# Side-chain replacements in a nanobody against bacterial sulfite reductase

The target is a bacterial sulfite reductase, possibly a single domain of it. The site addressed here combines charged and nonpolar helical surface with neighbouring loops.

Target sequence: MSEDLKESILKYLATVSQAKNKEVARAVAQDKSLVDKAIAELAKEGKIEYRSFGGITYVALPGKHET

Starting nanobody (VHH) sequence: EVQLVESGGGVVQPGGSLRLSCAASGFTVSTANLYWYRQAAGIERELIASIYSDGSTFYVDSVKGRFTISRDNSENTMYLQMNSLRAEDTGLYYCATIGPRRGSRPFVWGQGTLVTVSS

Structure prediction before any mutation:
Amino acid sequence: MSEDLKESILKYLATVSQAKNKEVARAVAQDKSLVDKAIAELAKEGKIEYRSFGGITYVALPGKHET
Amino acid sequence: EVQLVESGGGVVQPGGSLRLSCAASGFTVSTANLYWYRQAAGIERELIASIYSDGSTFYVDSVKGRFTISRDNSENTMYLQMNSLRAEDTGLYYCATIGPRRGSRPFVWGQGTLVTVSS
Repeated sequence: MSEDLKESILKYLATVSQAKNKEVARAVAQDKSLVDKAIAELAKEGKIEYRSFGGITYVALPGKHET
Repeated sequence: EVQLVESGGGVVQPGGSLRLSCAASGFTVSTANLYWYRQAAGIERELIASIYSDGSTFYVDSVKGRFTISRDNSENTMYLQMNSLRAEDTGLYYCATIGPRRGSRPFVWGQGTLVTVSS
């Protein structure tokens, strides 16, 4: 897994309050399976967090949209 | 109890440098993910830099190459070295961390320290 991909994901998430995995993959222009793996690694490292609303999973930088 | 206290803000000329400090208590900085945010008048707080428990860092493009985030475990303090400051860097600078799930909010903020870059 490229560290460049993880940095691209973090850069994108810094511009939004939250996103679906599919939106992240589109924004970084990479294969969804690679992006899903990178997201899981970032979450395991504590660098992003999952959110769930109505059965839909989103990812976000910690503290986004919070005071 | 987790607390963060920012310091080191001030008035500086464009092209100048400042070092901000974020003194932490109630946790050990080496075990945490730590963040710097800034807020200019009339806009939402924006993430600018992170330092993670594994020692890796992240910077947004607007500060990359000019700002350096670091920590000193013996002082339990995080720093932000800001070089080549520009007028658009003016704002309140906050440090933040993820607080314990029990008895605190998920994200803990300091009070902010003001940086003014003016000619």

Residues are numbered sequentially along each chain, not by an antibody scheme. All structures and binding effects are computed estimates that have not been tested experimentally.

In the starting design, CDR2 places Phe58 against target Glu7, Leu10 and Lys11, while its Tyr52, Asp54 and Ser56 gather around target Lys47. Binder Tyr37, Ile98 and Phe107 meet the target loop at Pro62, and binder Asn33 hydrogen-bonds to the backbone of target Gly46. Each mutant is made from, and compared with, the best design so far, called the current lead.

## 1. Mutant Y35W

The CDR1 replacement Y35W is predicted to improve binding greatly. Tyrosine only grazes target Gly46 and Pro62, whereas tryptophan rests against Pro62, and binder Trp109 gains contact with target Gly63. Proline rings pair well with aromatic faces, so the broader indole probably covers this one more fully. The mutant becomes the current lead.

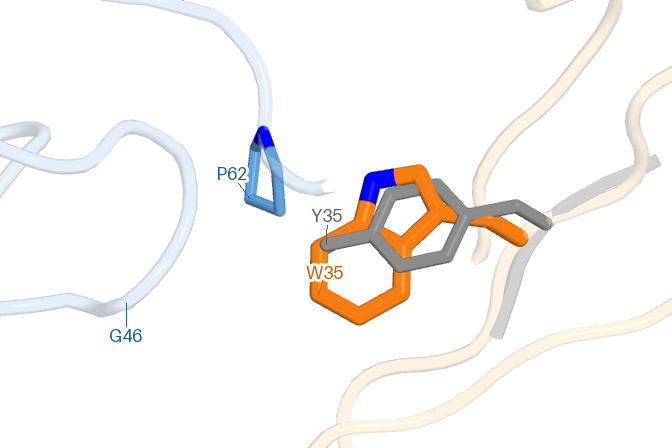
Y35W near target Gly46 and Pro62, with the old side chain in gray, the new one in orange and target residues in blue. The close-ups each come from a single predicted structure, whose polar contacts are dashed; the text goes by what most predictions agree on, which may be fewer bonds.

## 2. Mutant W35Y/F107S

With W35Y/F107S, computed binding goes down sharply. In the lead, both binder residues touch target Pro62, and Phe107 of CDR3 also covers target Gly63. The mutant cannot be placed reliably on the target, perhaps because shrinking both side chains leaves too little nonpolar surface for this loop. Neither replacement is kept.

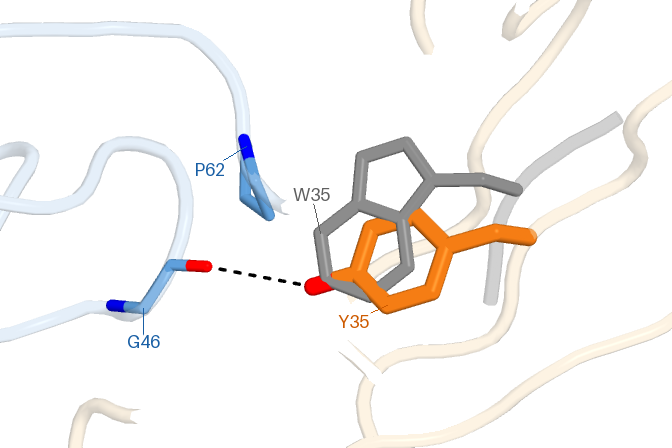
W35Y beside target Gly46 and Pro62.

## 3. Mutant I98V/G99A

The CDR3 pair I98V/G99A ranks better and is carried forward. Binder Ile98 only brushes target Gly46 in the lead, and Val98 has no persistent contact; position 99 has none before or after. Binder Ser56 even loses its hydrogen bond to target Lys47, so the contacts do not explain the gain. An effect on the shape of CDR3 is possible, but neither replacement can be credited alone.

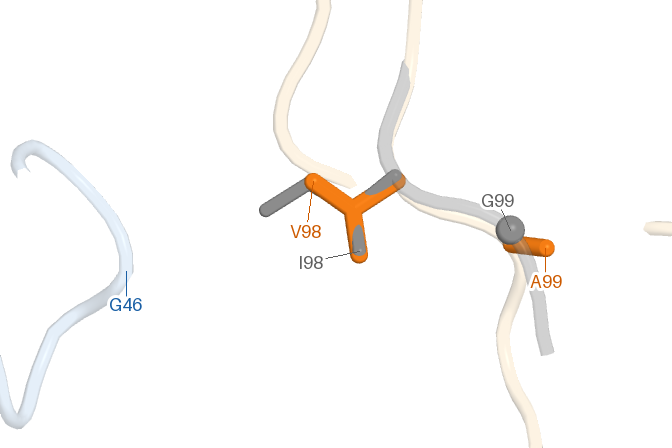
I98V/G99A with target Gly46.

## 4. Mutant F58L

F58L, in CDR2, is expected to reduce affinity and is not retained. Phenylalanine spans Glu7, Leu10 and Lys11 on a target helix, while leucine loses Glu7. A new contact between binder Tyr52 and target Leu10 does not compensate. The flat ring seems better able to cover Leu10 together with the hydrocarbon portions of its charged neighbours.

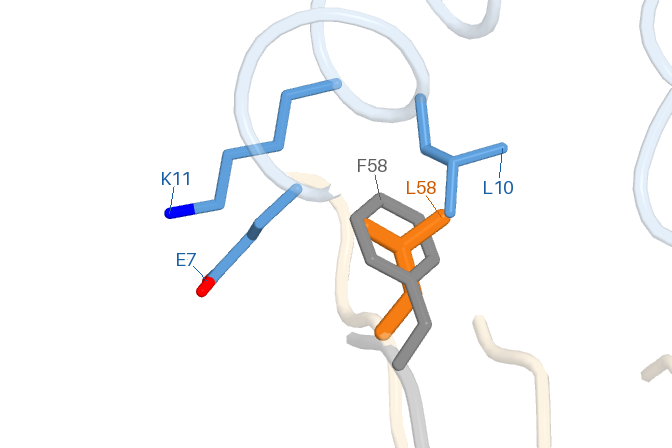
F58L against target Glu7, Leu10 and Lys11.

## 5. Mutant R105N/F107T

R105N/F107T leaves computed binding essentially unchanged, and the lead stands. CDR3 position 105 has no lasting target contact with either side chain. Binder Thr107 gives up phenylalanine's contact with target Pro62, but stays against target Gly63 and hydrogen-bonds to its backbone, while binder Val98 now reaches Pro62. These gains may offset the missing ring.

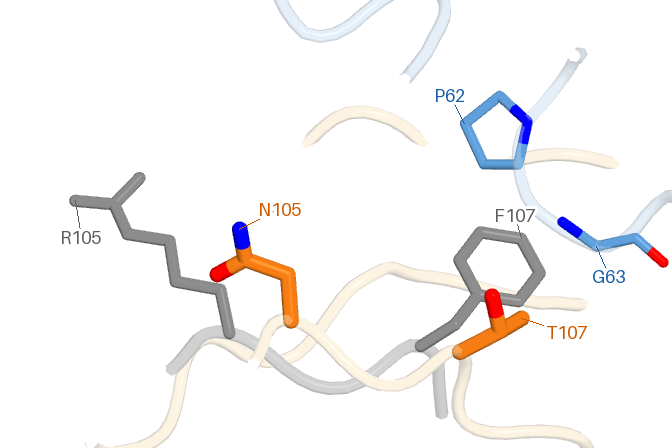
R105N/F107T with target Pro62 and Gly63.

## 6. Mutant F58L/F107T

F58L/F107T ranks worse and is set aside. Binder Leu58 holds only target Leu10, losing Glu7 and Lys11. Binder Thr107 leaves target Pro62 but touches Gly63 and hydrogen-bonds to its backbone and to target Glu66. Binder Leu47 and Val98 also gain contacts, with target Ala14 and Pro62 respectively. Given the result for F58L alone, poorer coverage of the helix is the likelier cause.

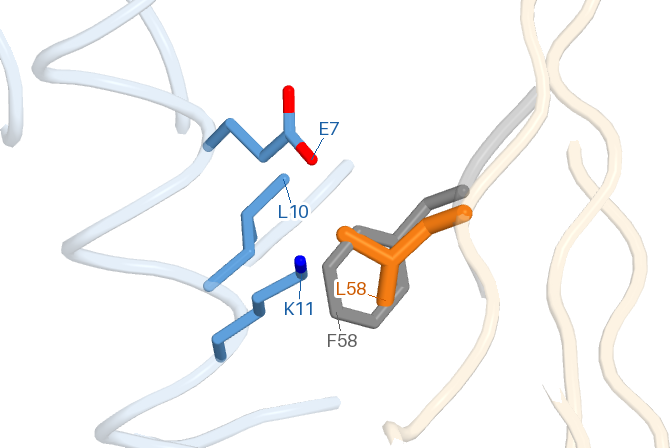
F58L beside target Glu7, Leu10 and Lys11.

## 7. Mutant Y52Q

The CDR2 replacement Y52Q is predicted to impair binding severely, so tyrosine stays. In the lead it lies against target Lys47, and with glutamine no dependable binding arrangement emerges. An aromatic ring offers a broad surface for lysine's long side chain, which a flexible amide probably cannot reproduce.

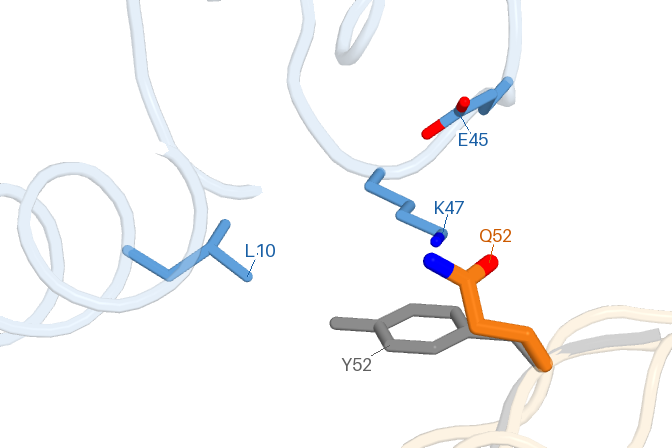
Y52Q laid onto the lead's pose, with target Leu10, Glu45 and Lys47.

## 8. Mutant N33D/F58I

Computed binding falls steeply with N33D/F58I, which is discarded. In the current lead, Asn33 of CDR1 hydrogen-bonds to the backbone of target Glu45, and binder Phe58 covers the helix; the mutant's placement is uncertain. Aspartate lacks the amide donor and brings negative charge near a glutamate, while isoleucine lacks the ring. Either could contribute.

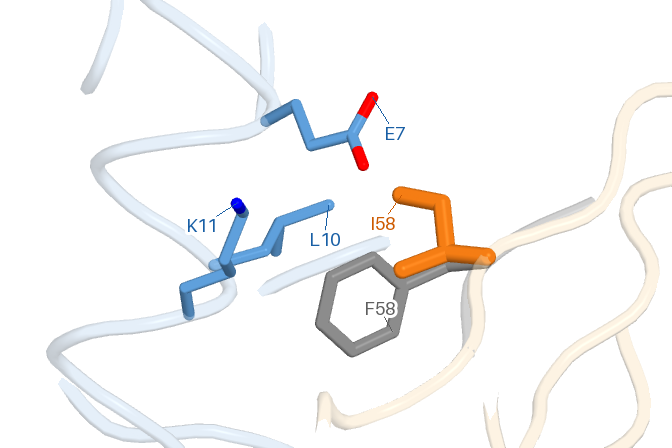
F58I superimposed on the lead's pose, with target Glu7, Leu10 and Lys11.

## 9. Mutant N33R/Y52F

N33R/Y52F ranks far worse and is not adopted. No trustworthy complex shows what becomes of the bond from binder Asn33 to target Glu45, or of binder Tyr52's contact with target Lys47. Arginine may be too long for the backbone bond, or the tyrosine hydroxyl may matter, but the pair cannot separate these possibilities.

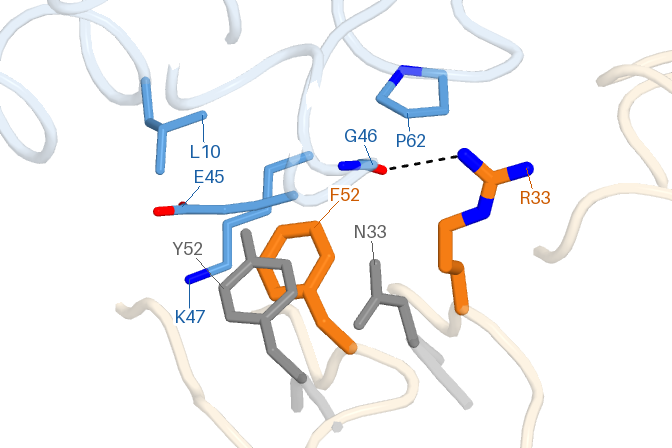
N33R/Y52F among target Leu10, Glu45, Gly46, Lys47 and Pro62.

## 10. Mutant W35Y/G103A

W35Y/G103A is expected to reduce affinity, leaving the lead in place. Binder Tyr35 still touches target Pro62, and binder Ser56 regains its hydrogen bond to target Lys47. CDR3 position 103 makes no stable contact as glycine or alanine. The smaller ring at position 35 plausibly gives a poorer version of the same proline contact, although an indirect effect of alanine is not excluded.

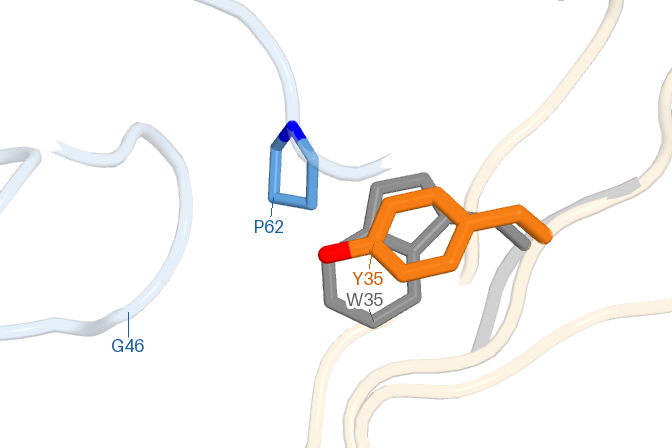
W35Y next to target Gly46 and Pro62.

## 11. Mutant Y52Q/F107L

For Y52Q/F107L, predicted binding drops greatly, and the mutant is dropped. It removes the binder's rings facing target Lys47 and the Pro62–Gly63 loop, and its orientation on the target is unresolved. Because Y52Q alone has a similar effect, little can be inferred about leucine at binder position 107.

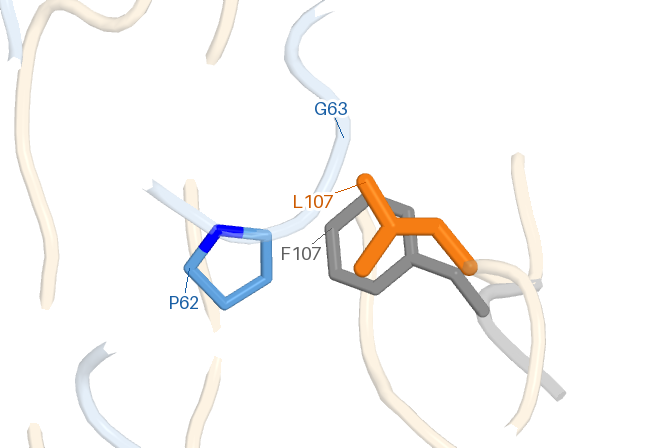
F107L overlaid on the lead's pose, with target Pro62 and Gly63.

## 12. Mutant W35K/D54S

W35K/D54S is predicted to impair binding strongly and is not kept. In the lead, binder Trp35 covers target Pro62, whereas binder Asp54 only skims target Lys47. The mutant yields no reliable complex. Exchanging the indole for a flexible, charged chain seems the greater disturbance, though losing a negative charge near the lysine may add to it.

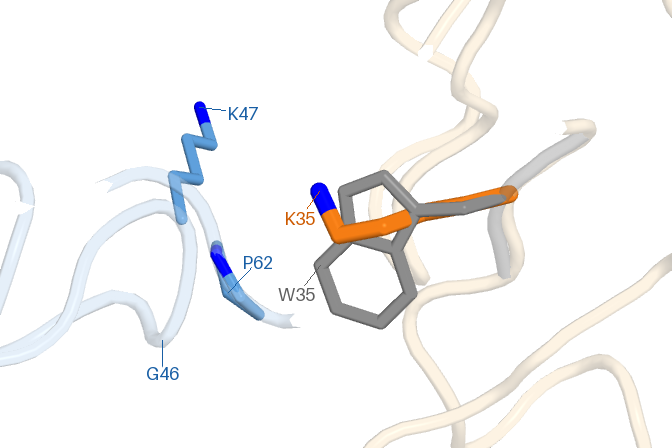
W35K placed on the lead's pose, with target Gly46, Lys47 and Pro62.

## 13. Mutant Y52R/F107P

Y52R/F107P ranks far below the current lead, which is retained. The original rings contact target Lys47, Pro62 and Gly63, but the new residues cannot be located with confidence. Arginine could repel the lysine, and proline could distort the CDR3 backbone; their separate effects are unknown.

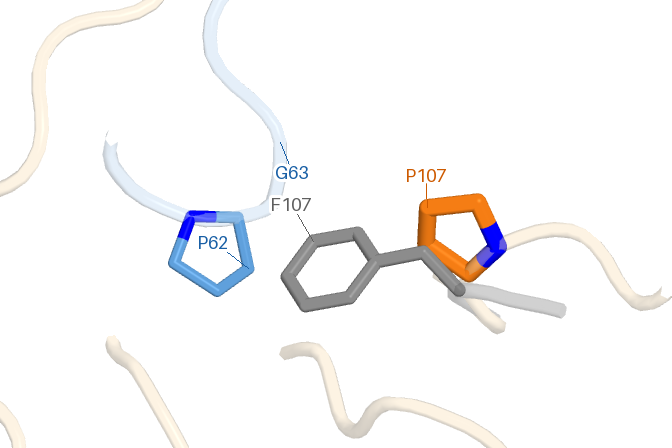
F107P laid onto the lead's pose, beside target Pro62 and Gly63.

## 14. Mutant A32S/W35Y

Computed binding goes down with the CDR1 pair A32S/W35Y, so neither is carried forward. Binder position 32 has no consistent contact in either form, and binder Tyr35 remains against target Pro62. Binder Ser56 recovers its bond to target Lys47, but framework residues Leu47 and Trp109 lose target Leu61 and Gly63 respectively. Tryptophan at position 35 may therefore help seat the wider loop.

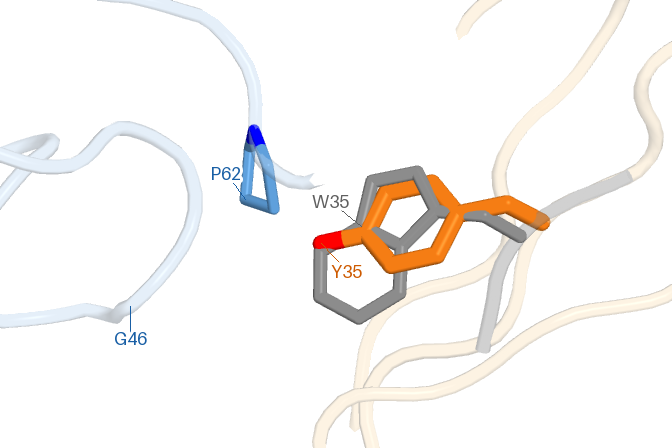
W35Y with target Gly46 and Pro62.

## 15. Mutant Y52K

Y52K is expected to reduce affinity greatly, and the lead is unchanged. The ring that meets target Lys47 is gone, and no convincing bound arrangement remains. Repulsion between lysines may contribute, but neutral glutamine also fares very poorly, making the loss of tyrosine the simpler shared explanation.

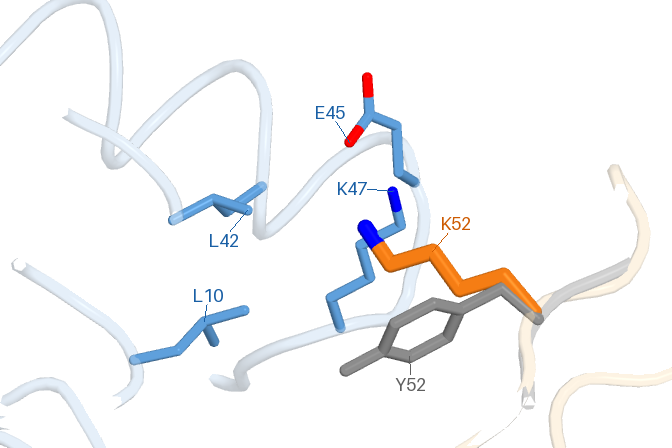
Y52K superimposed on the lead's pose, with target Leu10, Leu42, Glu45 and Lys47.

## 16. Mutant F107S

On its own, F107S ranks far worse and is rejected. Phenylalanine lies across target Pro62 and Gly63, whereas serine maintains no contact and the nanobody shifts on the target. Threonine, only a methyl group larger, is tolerated alongside R105N, which suggests that this position needs some nonpolar bulk, though not necessarily a ring.

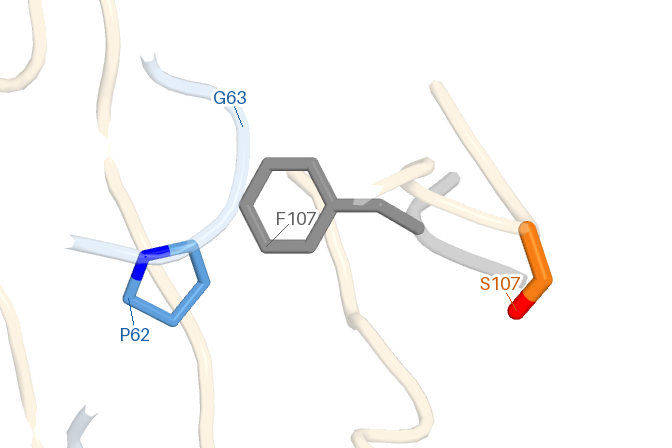
F107S near target Pro62 and Gly63.

## 17. Mutant W35Y/V98I

W35Y/V98I sends computed binding far down and is not taken forward. In the lead, binder Trp35 meets target Pro62 and binder Val98 has no steady partner; the mutant has no well-defined placement. The loss exceeds that of the Tyr35 mutants that keep Val98, hinting that isoleucine is unfavourable in this setting, though the contacts do not show why.

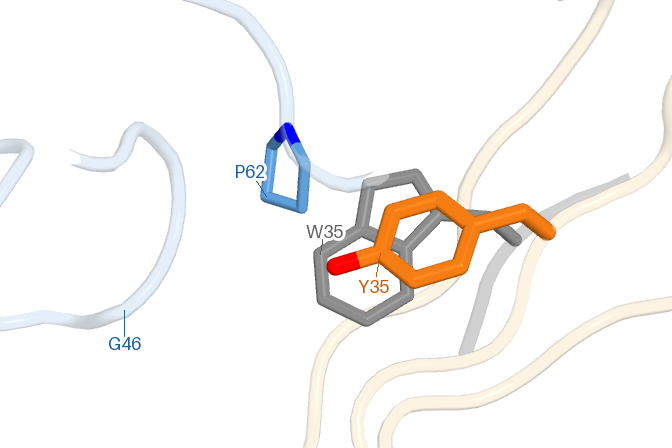
W35Y alongside target Gly46 and Pro62.

## 18. Mutant T57I/F107V

T57I/F107V is predicted to improve binding and becomes the current lead. Binder Val107 preserves phenylalanine's contacts with target Pro62 and Gly63, while CDR2 position 57 has no sustained contact before or after. Binder Ser56 again hydrogen-bonds to target Lys47 and binder Asp61 settles against target Lys11, although binder Asp54 approaches the like-charged target Glu45. Compact valine may allow closer seating, or isoleucine may adjust CDR2; the gain belongs to the pair.

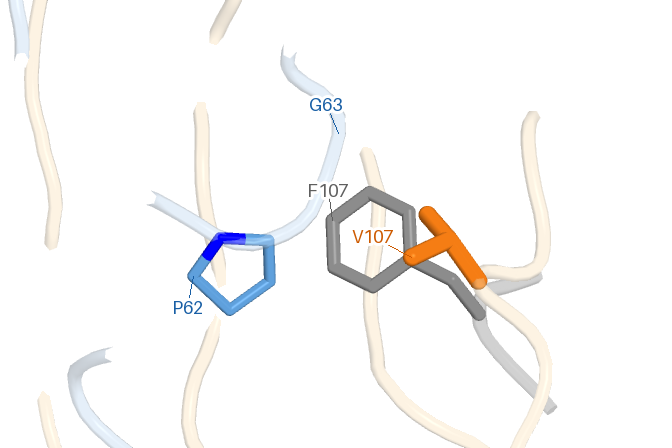
F107V against target Pro62 and Gly63.

## The resulting design and what the target favors

The best design carries Y35W/T57I/I98V/G99A/F107V. It ranks far better than the start, and its interface is predicted with confidence.

Final sequence: EVQLVESGGGVVQPGGSLRLSCAASGFTVSTANLWWYRQAAGIERELIASIYSDGSIFYVDSVKGRFTISRDNSENTMYLQMNSLRAEDTGLYYCATVAPRRGSRPVVWGQGTLVTVSS

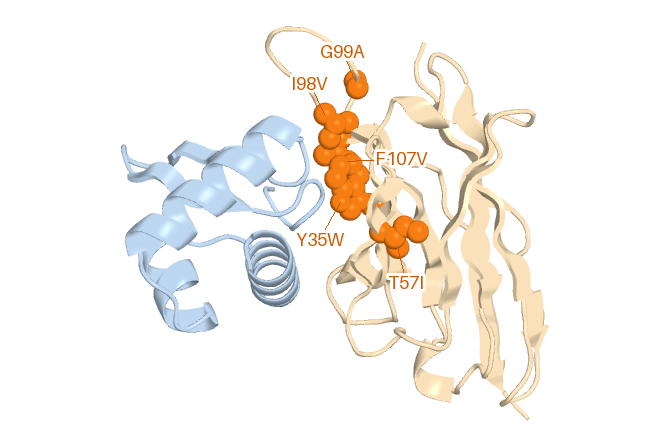
The whole final complex, with the target in pale blue, the binder in pale orange and side chains that differ from the start as orange spheres.

At the target's Pro62–Gly63 loop, the predictions favor tryptophan at binder position 35, the only replacement to give a gain on its own, supported by binder Tyr37, Val98 and Trp109. Binder position 107 appears to need modest nonpolar bulk: valine and phenylalanine both serve, and threonine seems tolerated. Val98 with Ala99, and Ile57 with Val107, are favored as pairs.

At target Lys47, the predictions favor binder Tyr52, accompanied by a salt bridge from Asp54 and a hydrogen bond from Ser56. On the target helix they favor binder Phe58, flanked by salt bridges from binder Asp61 and Lys64 to target Lys11 and Glu7 respectively. Binder Asn33, which bonds to the target backbone at Glu45 and Gly46, seems worth keeping, although it is never varied alone.

The predictions argue against a smaller or charged residue at binder position 35, glutamine or a positive charge at 52, an aliphatic side chain at 58, and serine at 107. Overall, they favor aromatic faces against the target's proline, lysine and helical patch, with polar partners around them.